Designing a minibinder against a Rhodovulum DUF3168 protein

The target is a DUF3168 domain-containing protein from Rhodovulum, and the binder is a 92-residue miniprotein.

Target sequence: MFASKAIRHAIADLLEAAEISVDTPAGRLPVTILRSPPSGGWVKDDALPGIYMYLRREEIRPASMTRSARTITMDLILEARGADAEDQLDDMQRAVERSIAASANLGGLVMEIRPVDAEIHLERGSVIFGARRLSWSVRVEVPRADPSL

Starting binder: SDPNDRIVQSEKRGELISIVIRPDRITAYATDDPAAIAAMRAAETVDEVLEAARRHGVEPFASGPISLEEVIARLPPDFPTFADFLRRRFLR

Computed backbone of the complex, before any changes:
Amino acid sequence: MFASKAIRHAIADLLEAAEISVDTPAGRLPVTILRSPPSGGWVKDDALPGIYMYLRREEIRPASMTRSARTITMDLILEARGADAEDQLDDMQRAVERSIAASANLGGLVMEIRPVDAEIHLERGSVIFGARRLSWSVRVEVPRADPSL
Amino acid sequence: SDPNDRIVQSEKRGELISIVIRPDRITAYATDDPAAIAAMRAAETVDEVLEAARRHGVEPFASGPISLEEVIARLPPDFPTFADFLRRRFLR
């Protein structure tokens, strides 16, 4: 499997297996995991709270004559709505970071995965909607002739 | 307050962008002053955001009867995901 595809699938499988949910005044809500960005640019209301992911950047450098080193930036977008949206996003971010940290480099699939950035957005008015972009740096080394994991 | 009013904020690495959207005008701020950030985040209404900015000497980087596209064009370069967020939430 091509390296970036393998990494996306591994993260999605990890987050689905974690069965992430959040407590709200109305009860506990499951968090929807989407393996790619939703059509229209955000998670639909009936699927909130939700998480989706995408590859933002890949840097490719030689590691040797036959292998390349790839540094991949993976973005996870967390979205929630409601009066308690910030608390939901805090709980989601905590669950995501704990799950990735406990995964031991995605079960040894990658050489390193570490958090590098968080960007926080909040819309307030007649509705409250929040989003967070959590960025991870992922490092792998693959054959130049076949960049597969 | 007015149901069409919006406060839209983005925070990253100790810097806040705060956009106040009214039917006739938009006012946008950027600050890295922790006291200003705390006050502008704590604000619950448009007027409270404006007063917090004034109290802490935060001048807008865009203000007036301007479009959200004009504000996006003037965003600090470090906030490209916020531009996407604004387009998705308000411009489709």
């Amino acid at each position: 499997m091509f390296a970036s595809k393998a990494i996306r699938h591994a993260i999605a499988d990890l987050l689905e297996a974690a069965e992430i949910s959040v407590d709200t005044p109305a009860g506990r809500l499951p968090v929807t995991i989407l393996r790619s960005p939703p059509s229209g640019g955000w998670v639909k209301d009936d699927a909130l709270p939700g998480i989706y992911m995408y590859l933002r950047r890949e840097e490719i450098r030689p590691a040797s004559m036959t292998r390349s080193a790839r540094t991949i930036t993976m973005d996870l977008i967390l979205e929630a709505r409601g009066a308690d949206a910030e608390d939901q996003l805090d709980d989601m971010q905590r669950a995501v970071e704990r799950s990735i940290a406990a995964s031991a480099n995605l079960g040894g699939l990658v050489m390193e995965i570490r958090p590098v950035d968080a960007e926080i957005h909040l819309e307030r008015g007649s509705v409250i909607f929040g989003a967070r972009r959590l960025s991870w740096s992922v490092r792998v080394e693959v054959p130049r002739a076949d960049p597969s994991l | 307050s007015d149901p069409n009013d919006r406060i839209v904020q983005s925070e990253k690495r100790g810097e806040l962008i705060s956009i106040v959207i009214r039917p006739d005008r938009i006012t946008a701020y950027a600050t890295d002053d922790p006291a200003a950030i705390a006050a502008m985040r704590a604000a619950e209404t448009v007027d409270e955001v404006l007063e917090a900015a004034r109290r802490h000497g935060v001048e807008p980087f865009a203000s007036g009867p301007i479009s959200l596209e004009e504000v996006i064009a003037r965003l600090p370069p470090d906030f490209p995901t916020f531009a996407d967020f604004l387009r998705r939430r308000f411009l489709r």

The site centres on a target strand running from Asp117 to Arg124, the loop after it, and the neighbouring strand from Phe129 to Arg133. The binder's first strand pairs with target Ile120, Leu122 and Arg124 through backbone hydrogen bonds, while its fourth helix lies over target His121 and Phe129.

Every structure and binding outcome here comes from a model rather than a measurement. Each variant adds binder mutations to the current lead, the best design so far.

1. Q: With glutamine 9 to glutamate and lysine 12 to histidine, is the binder predicted to hold the target more or less avidly? A: Far more avidly. On the first strand, position 9 upgrades a hydrogen bond with target Arg124 to a salt bridge. Lys12 paired with target Asp117 but sat near the positive target Arg133; His12 hydrogen-bonds to Asp117 without that repulsion. Better charge matching at either position may explain the gain. This becomes the current lead.

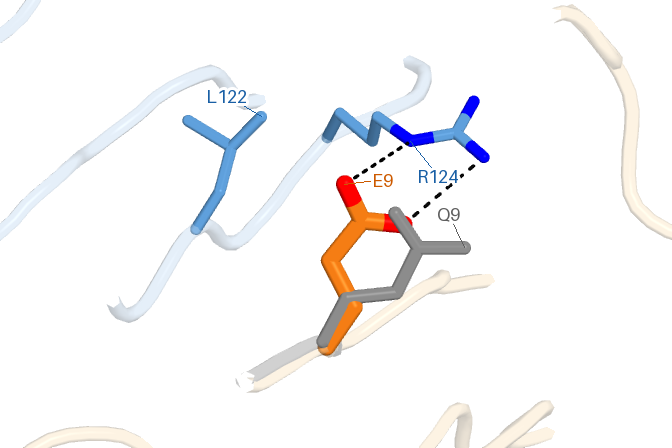
Glutamine 9 to glutamate beside target Leu122 and Arg124, with the old side chain gray, the new one orange and target residues blue. Each close-up shows one of several predicted models, with close polar atoms joined by dashes; the description keeps to bonds found in a majority of the models.

2. Q: What do arginine 13 to glycine, glutamate 59 to proline and threonine 81 to phenylalanine do to predicted affinity? A: They lower it. Gly13, in a loop, loses the salt bridge to target Asp117. On the fourth helix, Phe81 trades hydrogen bonds with target Glu119 and His121 for broader packing. Position 59 makes no lasting contact either way. Any of these could be responsible, and none is kept.

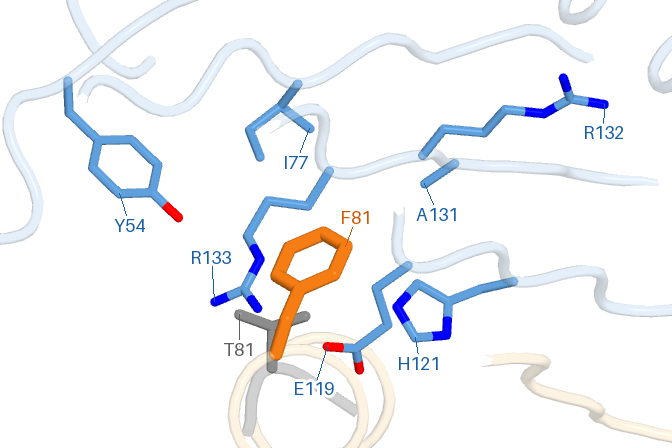
Threonine 81 to phenylalanine among target Ile77, Glu119, His121 and Arg133.

3. Q: Is a variant with glutamate 9 to aspartate, glutamate 11 to glutamine and aspartate 32 to glutamate a stronger or weaker predicted binder? A: Neither, about on par. The shorter Asp9 stops packing on target Leu122 and Arg124 but keeps the salt bridge, suggesting that charge matters more than length. Gln11 retains the backbone pairing with target Ile120, and position 32 has no stable contact. The current lead stays.

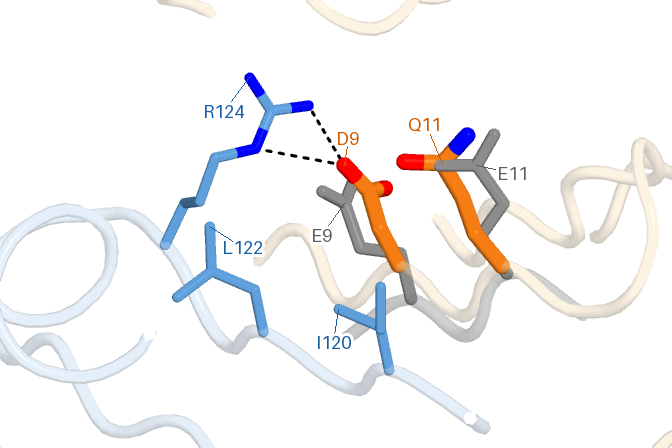
Glutamate 9 to aspartate and glutamate 11 to glutamine along target Ile120, Leu122 and Arg124.

4. Q: How would you summarise the predicted effect of arginine 13 to glycine, glutamate 44 to tryptophan and proline 80 to valine? A: Greatly reduced binding. Gly13 again gives up target Asp117, Val80 loses the proline's packing on target Glu119, and Trp44 finds no lasting partner. Both variants with Gly13 fall behind, hinting that the arginine's salt bridge matters.

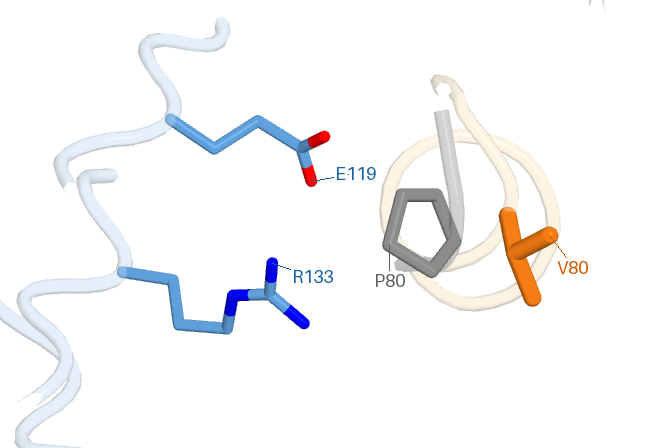
Proline 80 to valine near target Glu119 and Arg133.

5. Q: Is modelled complex formation favoured or disfavoured by glutamate 9 to phenylalanine, glutamate 11 to glutamine and histidine 12 to lysine? A: Strongly disfavoured. Phe9 packs on target Leu122 but cannot form a salt bridge with target Arg124. Lys12 loses the hold on target Asp117 and returns a positive charge near target Arg133. Since Gln11 was tolerated earlier, positions 9 and 12 are the likelier causes.

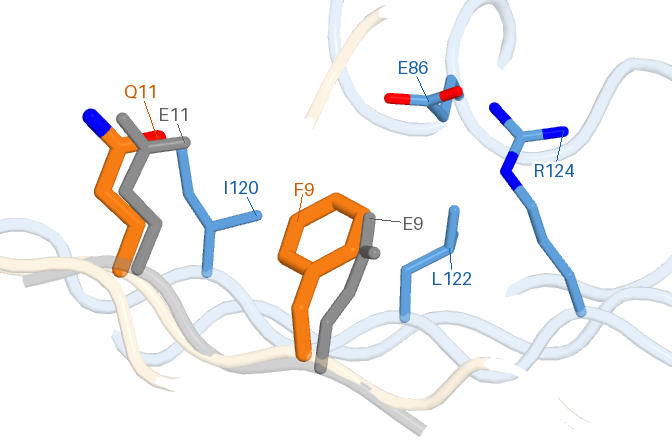
Glutamate 9 to phenylalanine and glutamate 11 to glutamine beside target Ile120, Leu122 and Arg124.

6. Q: If serine 10 to alanine, glutamate 11 to serine and arginine 89 to glutamate were the only differences, would predicted binding remain the same? A: No, it would decrease sharply. Arg89, on the fourth helix, formed a salt bridge with target Glu123; Glu89 sets acid against acid. Ala10 lacks the hydroxyl that bonded to target Ile120 and His121, while Ser11 preserves the backbone pairing. Repulsion and lost hydrogen bonds plausibly both contribute.

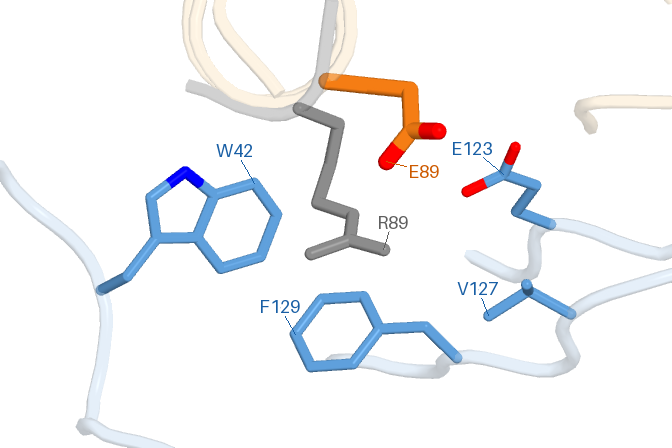
Arginine 89 to glutamate near target Glu123 and Phe129.

7. Q: With glutamate 69 to aspartate, phenylalanine 79 to arginine and threonine 81 to phenylalanine, is binding predicted to be more or less avid? A: More avid. Phe81 replaces the threonine's hydrogen bonds with ring packing across target Ile77, Glu119, His121, Arg132 and Arg133. Arg79 only grazes Glu119, though its charge may suit that acid, and Asp69 makes no stable contact. Unlike in variant 2, binder Arg13 is intact, which may let the ring help. All three mutations enter the current lead.

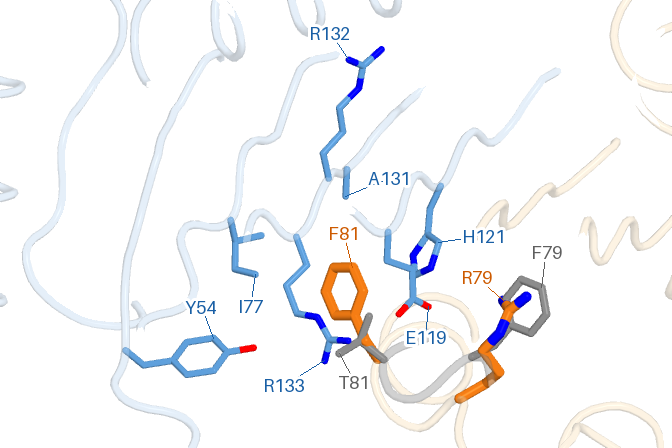
Threonine 81 to phenylalanine and phenylalanine 79 to arginine, with target Ile77, Glu119, His121, Arg132 and Arg133.

8. Q: What happens to predicted affinity with alanine 43 to tyrosine, arginine 89 to glycine and phenylalanine 90 to tyrosine? A: It falls. Gly89 abandons the salt bridge to target Glu123 and the packing on target Phe129. Tyr90 shifts from Glu123 to target Trp42 and Phe129, and Tyr43, in a loop, adds packing on target Arg124. The new aromatic contacts apparently cannot make up for the missing arginine.

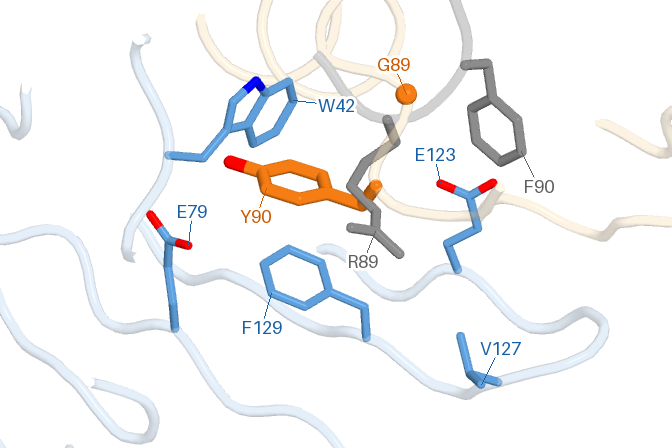
Arginine 89 to glycine and phenylalanine 90 to tyrosine near target Trp42, Glu123 and Phe129.

9. Q: Do valine 8 to isoleucine, glutamate 44 to tyrosine and arginine 89 to lysine make a stronger or weaker predicted binder? A: Much weaker. Lys89 keeps the salt bridge to target Glu123 but no longer rests on target Phe129, a ring that may suit arginine's flat end better. Ile8 gains packing on Glu123, and position 44 still only brushes target Arg124. These modest changes do not fully explain so large a drop.

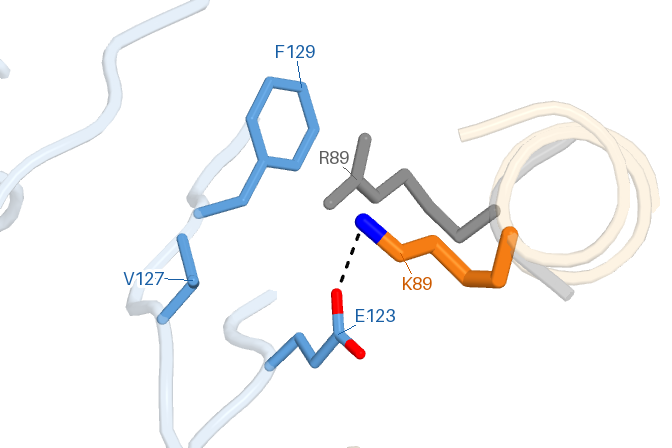
Arginine 89 to lysine beside target Glu123, Val127 and Phe129.

10. Q: In brief, what is the predicted consequence of serine 10 to tryptophan, phenylalanine 82 to leucine and phenylalanine 85 to tyrosine? A: Greatly reduced binding. Trp10 moves its hydrogen bond from target His121 to target Glu119, while binder Phe81 loses its packing on Glu119. On the fourth helix, Leu82 still touches His121, but Tyr85 loses target Ala131. A bulky tryptophan and an added hydroxyl may disturb this closely packed patch.

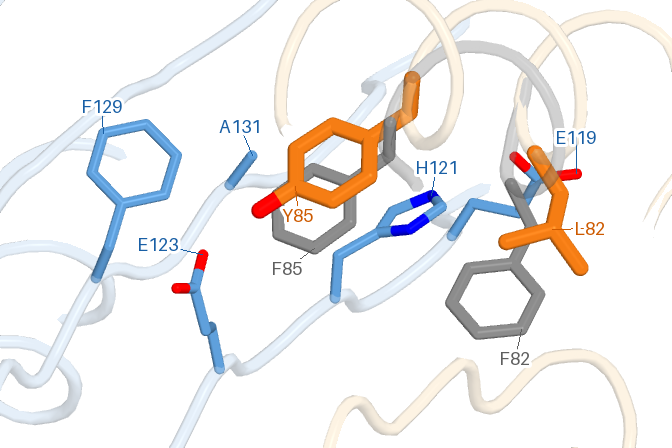
Phenylalanine 85 to tyrosine and phenylalanine 82 to leucine around target His121, Phe129 and Ala131.

11. Q: Do glutamate 9 to aspartate and arginine 89 to tyrosine favour or disfavour the modelled complex? A: They strongly disfavour it. Asp9 keeps the salt bridge to target Arg124, as it did when tolerated earlier. Suspicion therefore falls on Tyr89, which offers target Glu123 a neutral hydrogen bond instead of a salt bridge and loses contact with target Phe129.

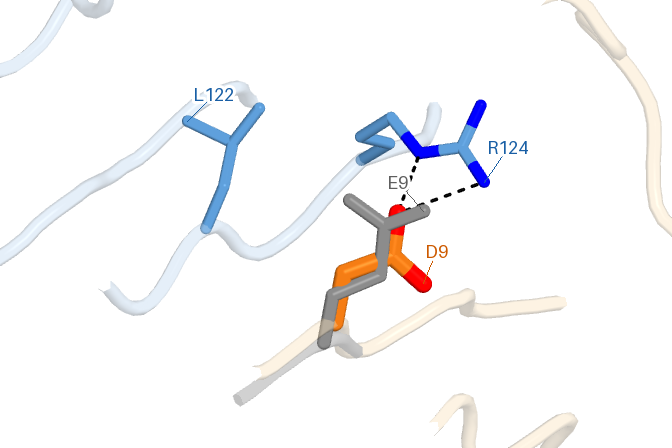
Glutamate 9 to aspartate beside target Leu122 and Arg124.

12. Q: Would predicted binding stay the same with only phenylalanine 82 to tyrosine, phenylalanine 85 to tyrosine and arginine 89 to lysine? A: No, it would decrease. Tyr82 still packs on target His121, but Tyr85 slips off it. This time Lys89 keeps target Phe129 and loses the bridge to target Glu123. In each of its appearances, lysine does only part of the arginine's job.

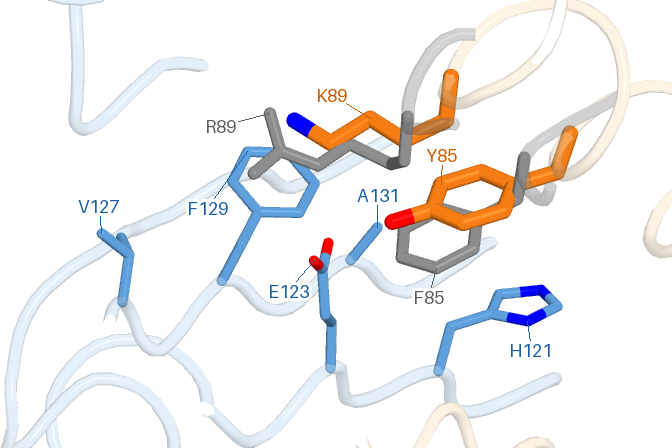
Phenylalanine 85 to tyrosine and arginine 89 to lysine near target His121, Glu123 and Phe129.

13. Q: With glutamate 44 to alanine and phenylalanine 81 to aspartate, is the target predicted to be bound more or less avidly? A: About equally avidly. Asp81 sheds most of the ring's packing and sits near the like-charged target Glu119, but it hydrogen-bonds to target His121 and still touches the positive target Arg133, which may compensate. Position 44 remains marginal. A ring at 81 is evidently not the only option, though the current lead keeps it.

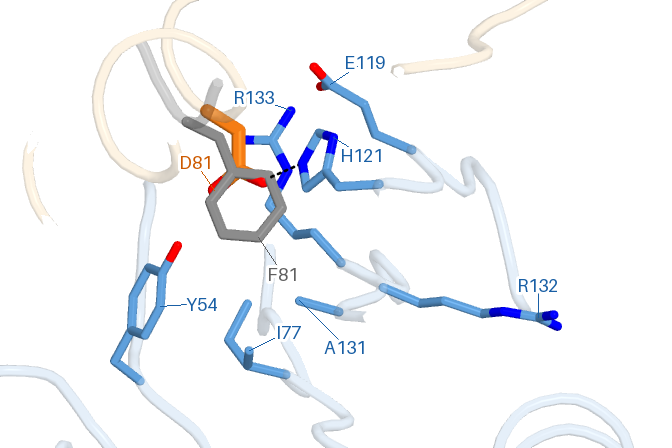
Phenylalanine 81 to aspartate among target Glu119, His121 and Arg133.

14. Q: What do arginine 6 to aspartate, isoleucine 7 to glutamate and phenylalanine 82 to histidine do to predicted affinity? A: They lower it steeply. On the first strand, Asp6 forfeits the salt bridge to target Glu123 and the hydrogen bond to target Ser126. Glu7 swaps packing on target Arg124 for a salt bridge, and His82 no longer packs on target His121. The new charge pair seems unable to repay these losses.

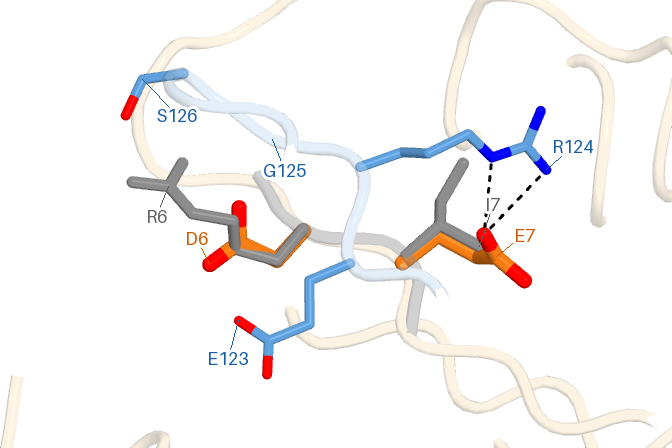
Arginine 6 to aspartate and isoleucine 7 to glutamate along target Glu123, Arg124, Gly125 and Ser126.

15. Q: Is a variant with valine 8 to methionine, glutamate 9 to aspartate and arginine 88 to tyrosine a stronger or weaker predicted binder? A: Stronger. Arg88, on the fourth helix, hardly reached the target, whereas Tyr88 packs on target Trp42 and Phe129. The longer Met8 packs on target Glu123, and Asp9 keeps its bridge to target Arg124. Binder Phe81 and Phe85 also widen their contacts, so a fuller aromatic cluster is a plausible cause. This becomes the current lead.

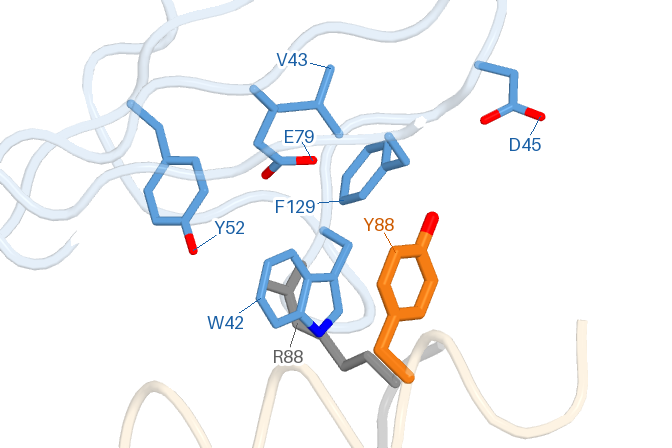
Arginine 88 to tyrosine beside target Trp42, Tyr52 and Phe129.

16. Q: How would you sum up the predicted result of histidine 12 to glutamate, arginine 13 to histidine and phenylalanine 81 to tyrosine? A: Greatly reduced binding. Positions 12 and 13 both let go of target Asp117, and Glu12 brings negative charge to an acidic stretch. Tyr81 keeps much of the ring packing but loses target Trp42 and Arg132. Releasing Asp117 is a likely cause, though no mutation is isolated.

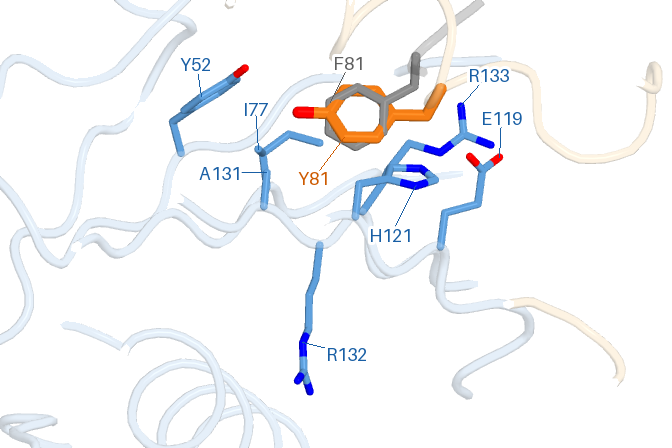
Phenylalanine 81 to tyrosine among target Ile77, Glu119, His121, Ala131 and Arg133.

The best design overall is variant 15, predicted to bind far better than the start, with a confidently modelled interface. Its changes are Met8, Asp9, His12, Asp69, Arg79, Phe81 and Tyr88.

Final binder: SDPNDRIMDSEHRGELISIVIRPDRITAYATDDPAAIAAMRAAETVDEVLEAARRHGVEPFASGPISLDEVIARLPPDRPFFADFLRYRFLR

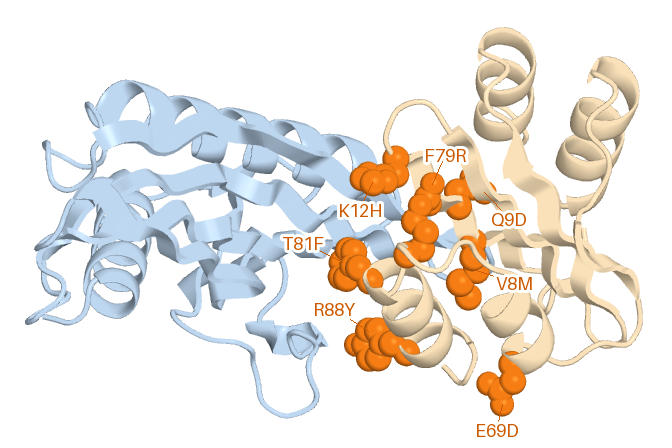
The final complex, with the target pale blue, the binder pale orange and side chains that differ from the start as orange spheres.

What does this target want? Because the mutations came in groups, each preference is an inference. The predictions favour a binder strand paired through positions 7, 9 and 11, with side chains that complement the target's charges: Arg6 for target Glu123, an acid at 9 for target Arg124, and His12 and Arg13 for target Asp117. Small, polar Ser10 suits target His121.

On the fourth helix, they favour rings at 82, 85 and 88 over target His121, Phe129 and Trp42. Position 81 accepts phenylalanine or aspartate. Position 89 seems to need arginine, which reaches both target Glu123 and Phe129; every variant replacing it falls behind. The predictions also argue against acids at 6 or 12, lysine at 12, phenylalanine at 9, tyrosine at 85, and losing Ser10 or Arg13.